# Redesigning a minibinder against bacterial pyruvate synthase

The binder covers a patch of bacterial pyruvate synthase made up of an exposed β-strand, the hydrophobic and aromatic side chains beside it, and a rim of loops and helices bearing arginines.

Target sequence: MSYGNVYVAQVSMGADKNQLLKAVIEAENYPGPSLIIAYAPCISHGLKEGMGRSVANEAQAVACGYWHLYRFNPMLKEGGKNPFSLDSKEPTASFRDFIMGQVRYAAIAKQFPDVAEELFNMTEQNAKERYKSYQRLVENKID

Starting binder, 65 residues: DELRRLLRIAIEILRQYGPDVTVRAIAKWKGRTYYAIIERYDDDDDDSYRIYVYDDNGRVRIYRR

Co-folded model of the target and the binder:
Amino acid sequence: MSYGNVYVAQVSMGADKNQLLKAVIEAENYPGPSLIIAYAPCISHGLKEGMGRSVANEAQAVACGYWHLYRFNPMLKEGGKNPFSLDSKEPTASFRDFIMGQVRYAAIAKQFPDVAEELFNMTEQNAKERYKSYQRLVENKID
Amino acid sequence: DELRRLLRIAIEILRQYGPDVTVRAIAKWKGRTYYAIIERYDDDDDDSYRIYVYDDNGRVRIYRR
Repeated sequence: MSYGNVYVAQVSMGADKNQLLKAVIEAENYPGPSLIIAYAPCISHGLKEGMGRSVANEAQAVACGYWHLYRFNPMLKEGGKNPFSLDSKEPTASFRDFIMGQVRYAAIAKQFPDVAEELFNMTEQNAKERYKSYQRLVENKID
Repeated sequence: DELRRLLRIAIEILRQYGPDVTVRAIAKWKGRTYYAIIERYDDDDDDSYRIYVYDDNGRVRIYRR
């Protein structure tokens, strides 16, 4: 994990408010630098469809495995514990349904239908491999 | 500059995701709290980001990377 002595968390308000709160509390209690990163839909300069759809999109990003929830707490290493905690479960929702709701992916499907399937398969596979990499971090002890 | 280091970490995380992701980030160090909106440029270079940083008094700085 390349975060060194920085507390880092990925969170999603729409997916898990309690995990987000836990990350905020831990970051406030951490005596070094901290960084909390929250997923947001790609909404440049304004909301595309309104607040309710934004919350649902945030939840779906995690449910389908596009976004992941974790906390990296370097203070746990001082107690001989794994600093990495994976807070999101294995995805159960359709990755395809999620990305087709995003403007850029939908545009690719319309403009380049002959290559879109392969690109979307690769994107989904990359997301699966990313989740697997987080699972390996949970299994590894502090180096 | 520690803020620059925190922003670099955020960008490295975002590089794992496609160009359609925007994030809100809270960064804290030495009694200072920063709120950031980080979005990827829509161009052919995947290391191009726009970063809007705000402190308690509002917008502080815009970065490109």

The binder's first strand pairs with the target backbone from Ser34 to Ala40. Its first helix lies across target Tyr3, Val6, Leu35 and Ile37, ending near Trp67, and the connecting loop meets target Arg104. All structures and binding changes here come from a computational model that evaluates predicted interfaces, and none is measured.

Each mutant is built on and compared with the working design, the highest-ranked sequence so far. Changes always refer to binder residues.

## Arg24Ser

Arg24Ser ranks level with the starting design. Both residues make the same backbone hydrogen bond with target Ala38, so the strand pairing seems not to need the long side chain. Arg24 stays.

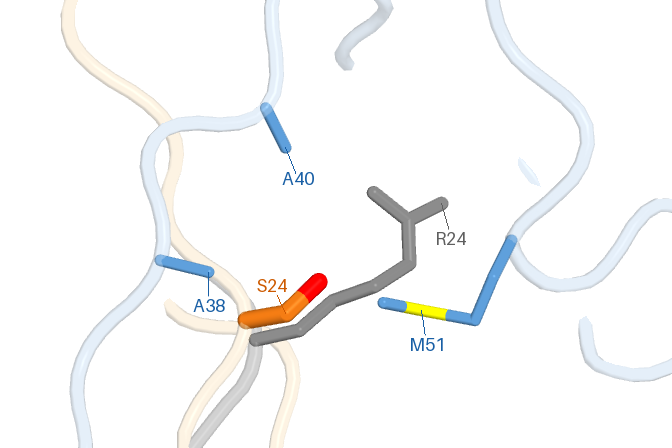
Arg24Ser near target Ala38, Ala40 and Met51, with the old side chain in gray, the new one in orange and target residues in blue. Dashes in these pictures mark polar contacts in a single prediction; the text counts only contacts that most of the models share.

## Ile9Leu and Tyr17Gln

This pair gives a predicted loss and is dropped. In the helix, Leu9 keeps the isoleucine's target neighbors, Tyr3, Val6 and Leu35. Gln17 still meets target Trp67 and Arg130 but lacks the tyrosine's contact with Tyr66 and its hydrogen bonds to Gln10 and His68. Binder Gln16 also stops resting against Arg130. Position 17 is the likelier cause, though it is not tested alone.

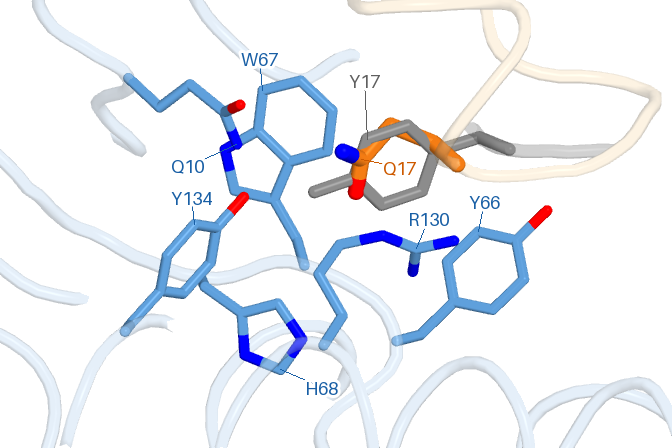
Tyr17Gln among target Gln10, Tyr66, Trp67, His68 and Arg130.

## Gly18Ala, Asp20Ser and Ala25Asp

Together these bring a large predicted loss, and the model cannot place the binder reliably. In the working design, loop residue Asp20 forms a salt bridge with target Arg104, Gly18 grazes Tyr66 and Tyr105, and strand residue Ala25 sits by Leu35, Ile36 and Ile37. A charge beside that greasy patch could be costly, as could restricting the glycine's backbone, but the effects cannot be separated.

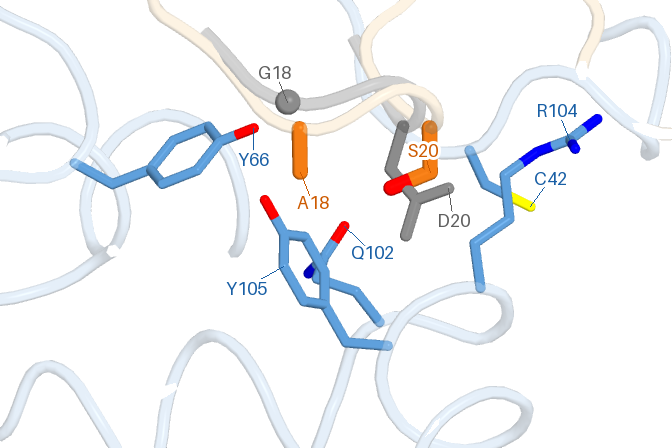
Asp20Ser and Gly18Ala near target Tyr66, Arg104 and Tyr105.

## Lys28Ile

Lys28Ile makes no real predicted difference. At the strand's end, the lysine hydrogen-bonds to the backbone of target Ala27, Glu28 and Tyr30. Isoleucine merely leans against the first two, while preserving the backbone pairing with target Ser34. Binder Tyr17 also loses its bond to target His68, at no evident cost. Lys28 stays.

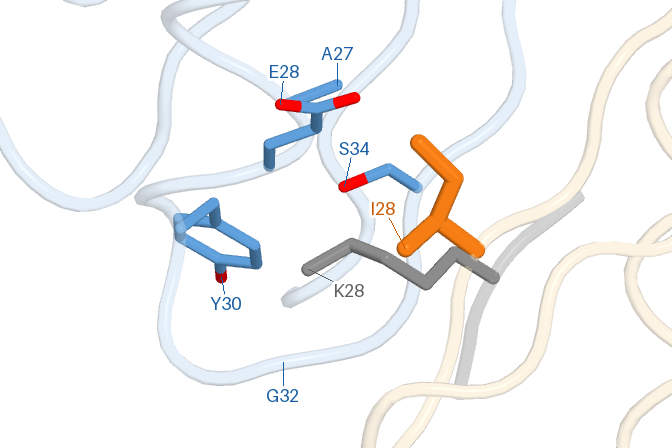
Lys28Ile beside target Ala27, Glu28, Tyr30 and Ser34.

## Ile9Val and Thr22Leu

This mutant underperforms in silico. The shorter Val9 no longer reaches target Val6. Leu22, just before the strand, touches target Cys42 but loses the backbone hydrogen bond with Ala40, and binder Lys28 lets go of target Ala27. Thinner helix packing or frayed strand pairing could each be responsible.

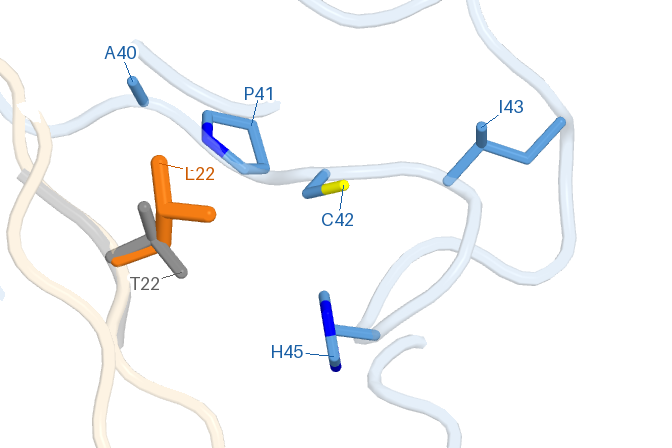
Thr22Leu near target Ala40, Pro41 and Cys42.

## Lys28Thr

With Lys28Thr the ranking holds steady. Only the backbone bond to target Ser34 survives, again suggesting that the lysine's side-chain bonds add little. The working design is unchanged.

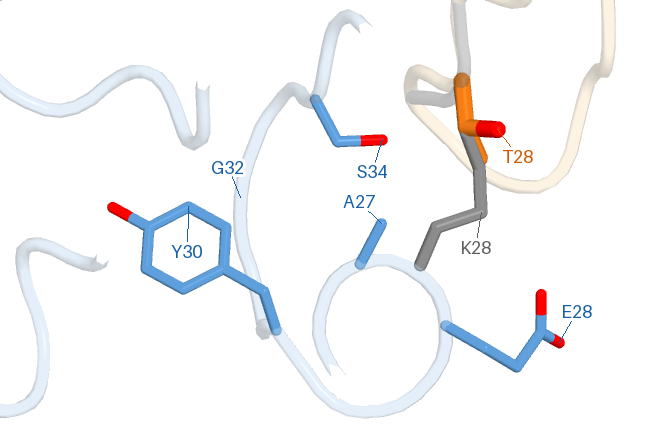
Lys28Thr beside target Ala27, Glu28, Tyr30 and Ser34.

## Asp42Arg

Asp42Arg yields neither a predicted gain nor a loss, and is not kept. It replaces a loop salt bridge to target Arg104 with a nearby like charge. That sounds harmful, but water may screen these flexible side chains enough to blunt both attraction and repulsion.

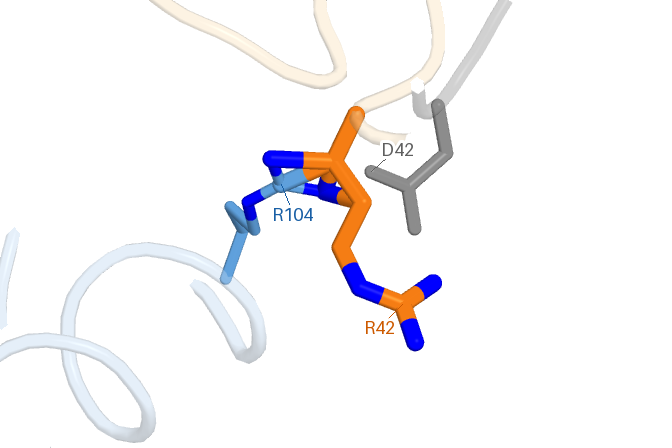
Asp42Arg next to target Arg104.

## Leu6Ile and Ala10Val

These helix changes rank about even with the working design and are set aside. Ile6 trades target Val6 and Pro33 for Leu35, while Val10 fills in against Leu35 and Ile37. Binder Glu39 gains a hydrogen bond to target Ser44, but binder Ile13, Tyr17 and Asp20 lose their respective links to Ile37, His68 and Arg104. The contacts appear redistributed with no net benefit.

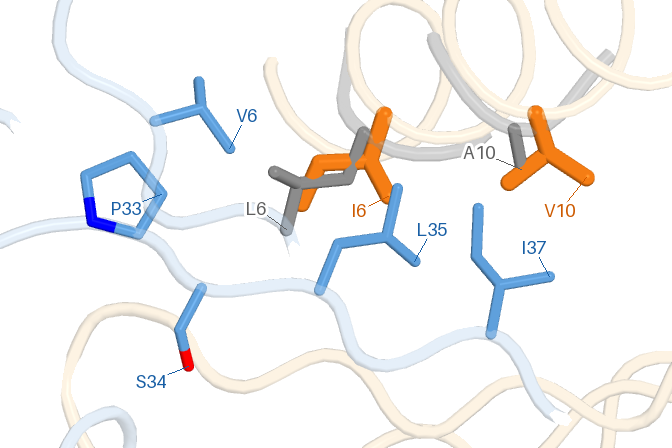
Leu6Ile and Ala10Val against target Val6, Pro33, Leu35 and Ile37.

## Gly18His, Val23Ile and Ala25Lys

This mutant ranks far lower, with no trustworthy bound arrangement to inspect. Val23 originally nestles against target Ile37, Ala38 and Trp67, where extra bulk might not fit. As in the earlier collapse, Gly18 is replaced and position 25 gains a charge, so both are suspects, though neither is isolated.

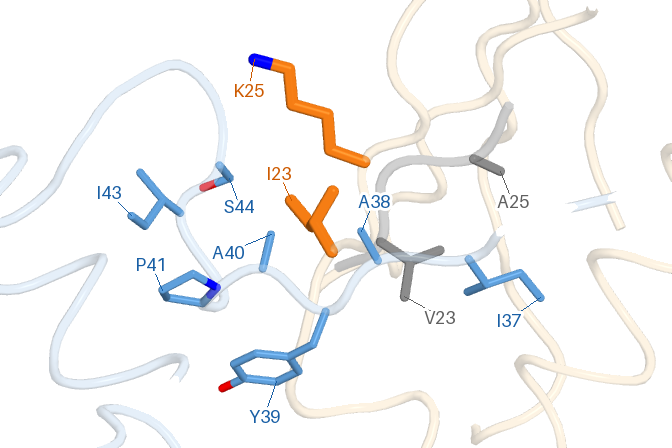
Val23Ile and Ala25Lys, laid onto the earlier design's pose, near target Ile37, Ala38 and Tyr39.

## Arg5Leu and Asp20Thr

The prediction is essentially unchanged for this pair, which is not kept. In the helix, Leu5 gives up the arginine's hydrogen bond to target Asn5. Thr20 stays against target Arg104 and Tyr105 without the salt bridge or hydrogen bond. Losing that charge therefore seems unlikely to explain the collapse of the Asp20Ser-containing mutant.

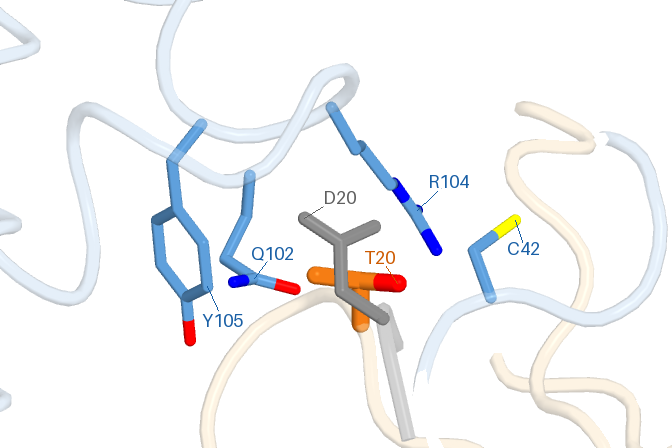
Asp20Thr against target Arg104 and Tyr105.

## Ala27Ile

Ala27Ile delivers a predicted gain and becomes the working design. The alanine only skims target Ser34 and Leu35, whereas isoleucine settles against Leu35. A β-branched side chain suits a strand, and this one probably buries hydrophobic surface that the methyl group left uncovered.

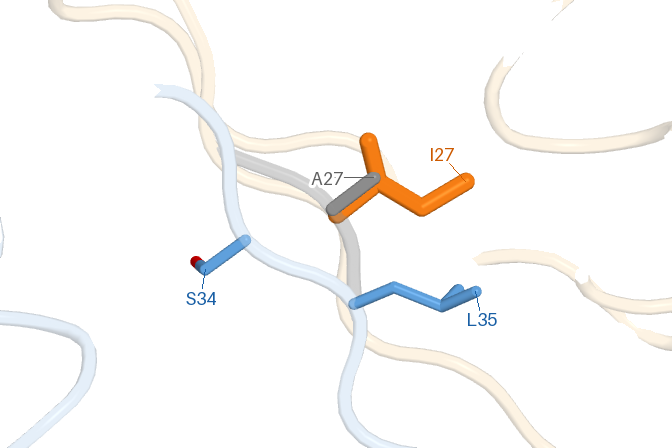
Ala27Ile beside target Ser34 and Leu35.

## Ala10Ile, Ile27Val and Glu39Asp

This trio ties with the new working design. Val27 still touches target Leu35, Ile10 extends to Ile37, and Asp39, on the second strand, hydrogen-bonds to Ser44. Binder Thr22 gains a bond to the backbone of target Ile43, while binder Ile13, Tyr17 and Trp29 lose Ile37, His68 and Gly32, respectively. As with Val10, the larger residue may simply take over Ile13's contact. Ile27 stays.

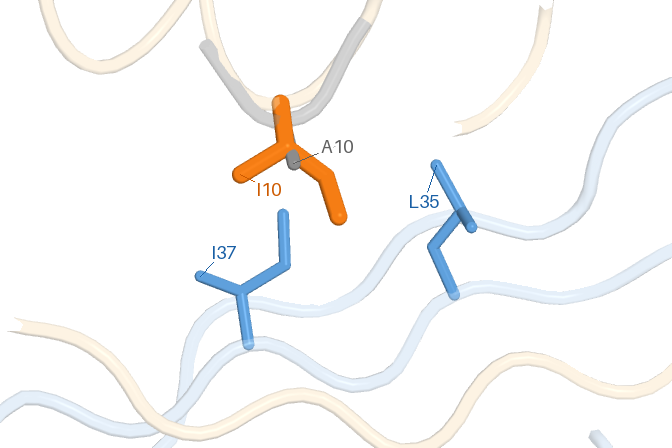
Ala10Ile against target Leu35 and Ile37.

## Tyr17Phe and Gly18Asn

A predicted loss follows these changes. Phe17 remains against target Tyr66 and Trp67, but the hydrogen bonds to Gln10, His68 and Tyr66 disappear, along with the Arg130 contact. New contacts from binder Asn18 to target Tyr105 and binder Val21 to Tyr66 do not compensate. The missing hydroxyl is a plausible cause, although losing the glycine may also matter.

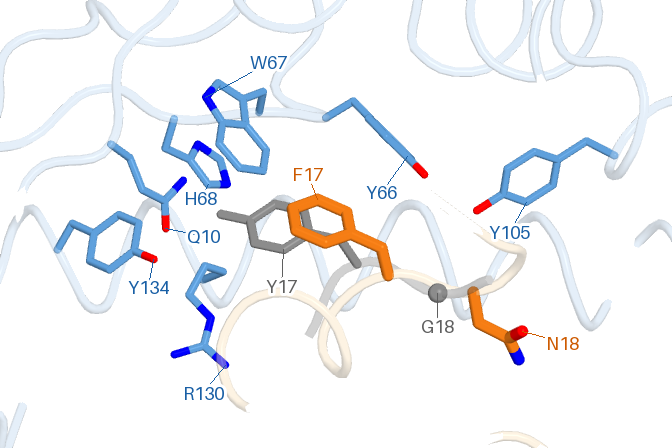
Tyr17Phe and Gly18Asn near target Gln10, Tyr66, Trp67, His68 and Tyr105.

## Glu2Gly, Lys28Glu and Tyr41Ser

This mutant outperforms the working design in silico and replaces it. The contacts do not explain why. Gly2 loses a faint touch on target Pro33, and loop position 41 has no lasting target contact before or after. Binder Glu28 keeps the Ser34 backbone bond but forfeits the lysine's salt bridge with target Glu28, and binder Trp29 leaves target Gly32 and Pro33.

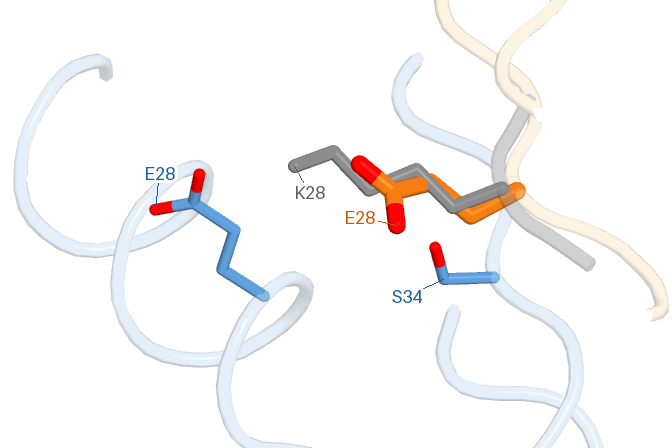
Lys28Glu near target Glu28 and Ser34.

## Val21Ile and Glu28Lys

The pair ranks higher and is carried forward. In the loop, Ile21 keeps the valine's contact with target Tyr39 and also reaches Trp67. The restored Lys28 again bonds to the backbone of target Ala27, Glu28 and Tyr30. Given how tolerant position 28 has been, the added aromatic contact is an attractive explanation, but the two changes share the result.

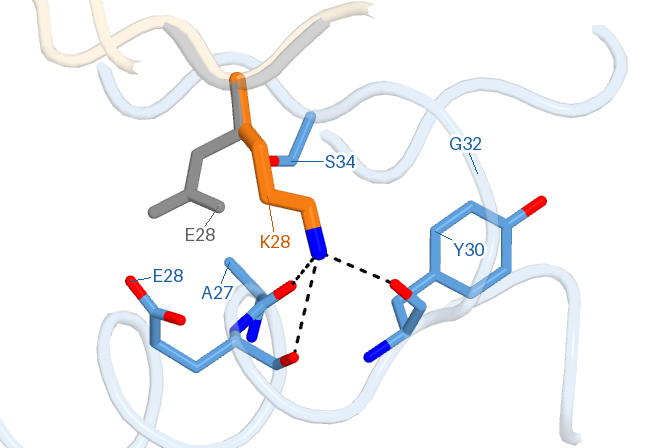
Glu28Lys beside target Ala27, Glu28, Tyr30 and Ser34.

## Ile13Ala

Ile13Ala underperforms in silico, so Ile13 stays. This helix side chain spans target Tyr3 and Ile37, whereas alanine only brushes Gln10 and Ile37. Shortening it likely leaves a gap in the hydrophobic contact.

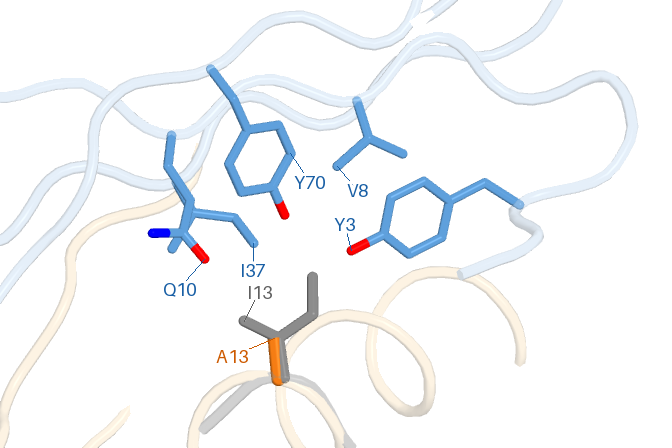
Ile13Ala among target Tyr3, Val8, Gln10 and Ile37.

## What this target wants from a binder

The best design carries Glu2Gly, Val21Ile, Ala27Ile and Tyr41Ser. It ranks far higher than the start, with a confidently predicted interface.

Final sequence: DGLRRLLRIAIEILRQYGPDITVRAIIKWKGRTYYAIIERSDDDDDDSYRIYVYDDNGRVRIYRR

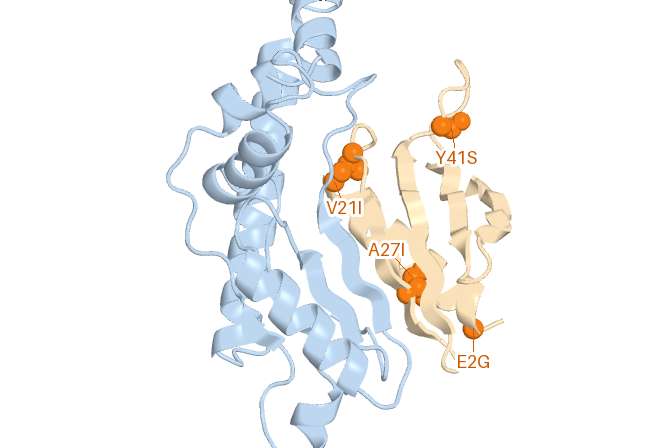
The final complex, with the target in pale blue, the binder in pale orange and side chains that differ from the start as orange spheres.

The predictions favor a binder whose backbone at positions 22, 24, 26 and 28 pairs with target Ala40, Ala38, Ile36 and Ser34. Side chains at 24 and 28 can vary, and the salt bridges to target Arg104 appear dispensable.

They also favor branched hydrophobic side chains over the target's Tyr3, Leu35 and Ile37. The clearest evidence is for binder Ile13 and Ile27, each tested alone against alanine. Binder Leu6, Ile9 and Val23 complete that surface, and Ile21 extends it toward target Tyr39 and Trp67. At position 17, tyrosine appears preferred, offering a ring for target Tyr66 and Trp67 and a hydroxyl for Gln10.

Avoid trimming Ile13 or Ile27 to alanine. Treat a charge at position 25, replacement of Gly18 or Tyr17, and disruption of the backbone bond at 22 as predicted risks, remembering that each appears only alongside other changes.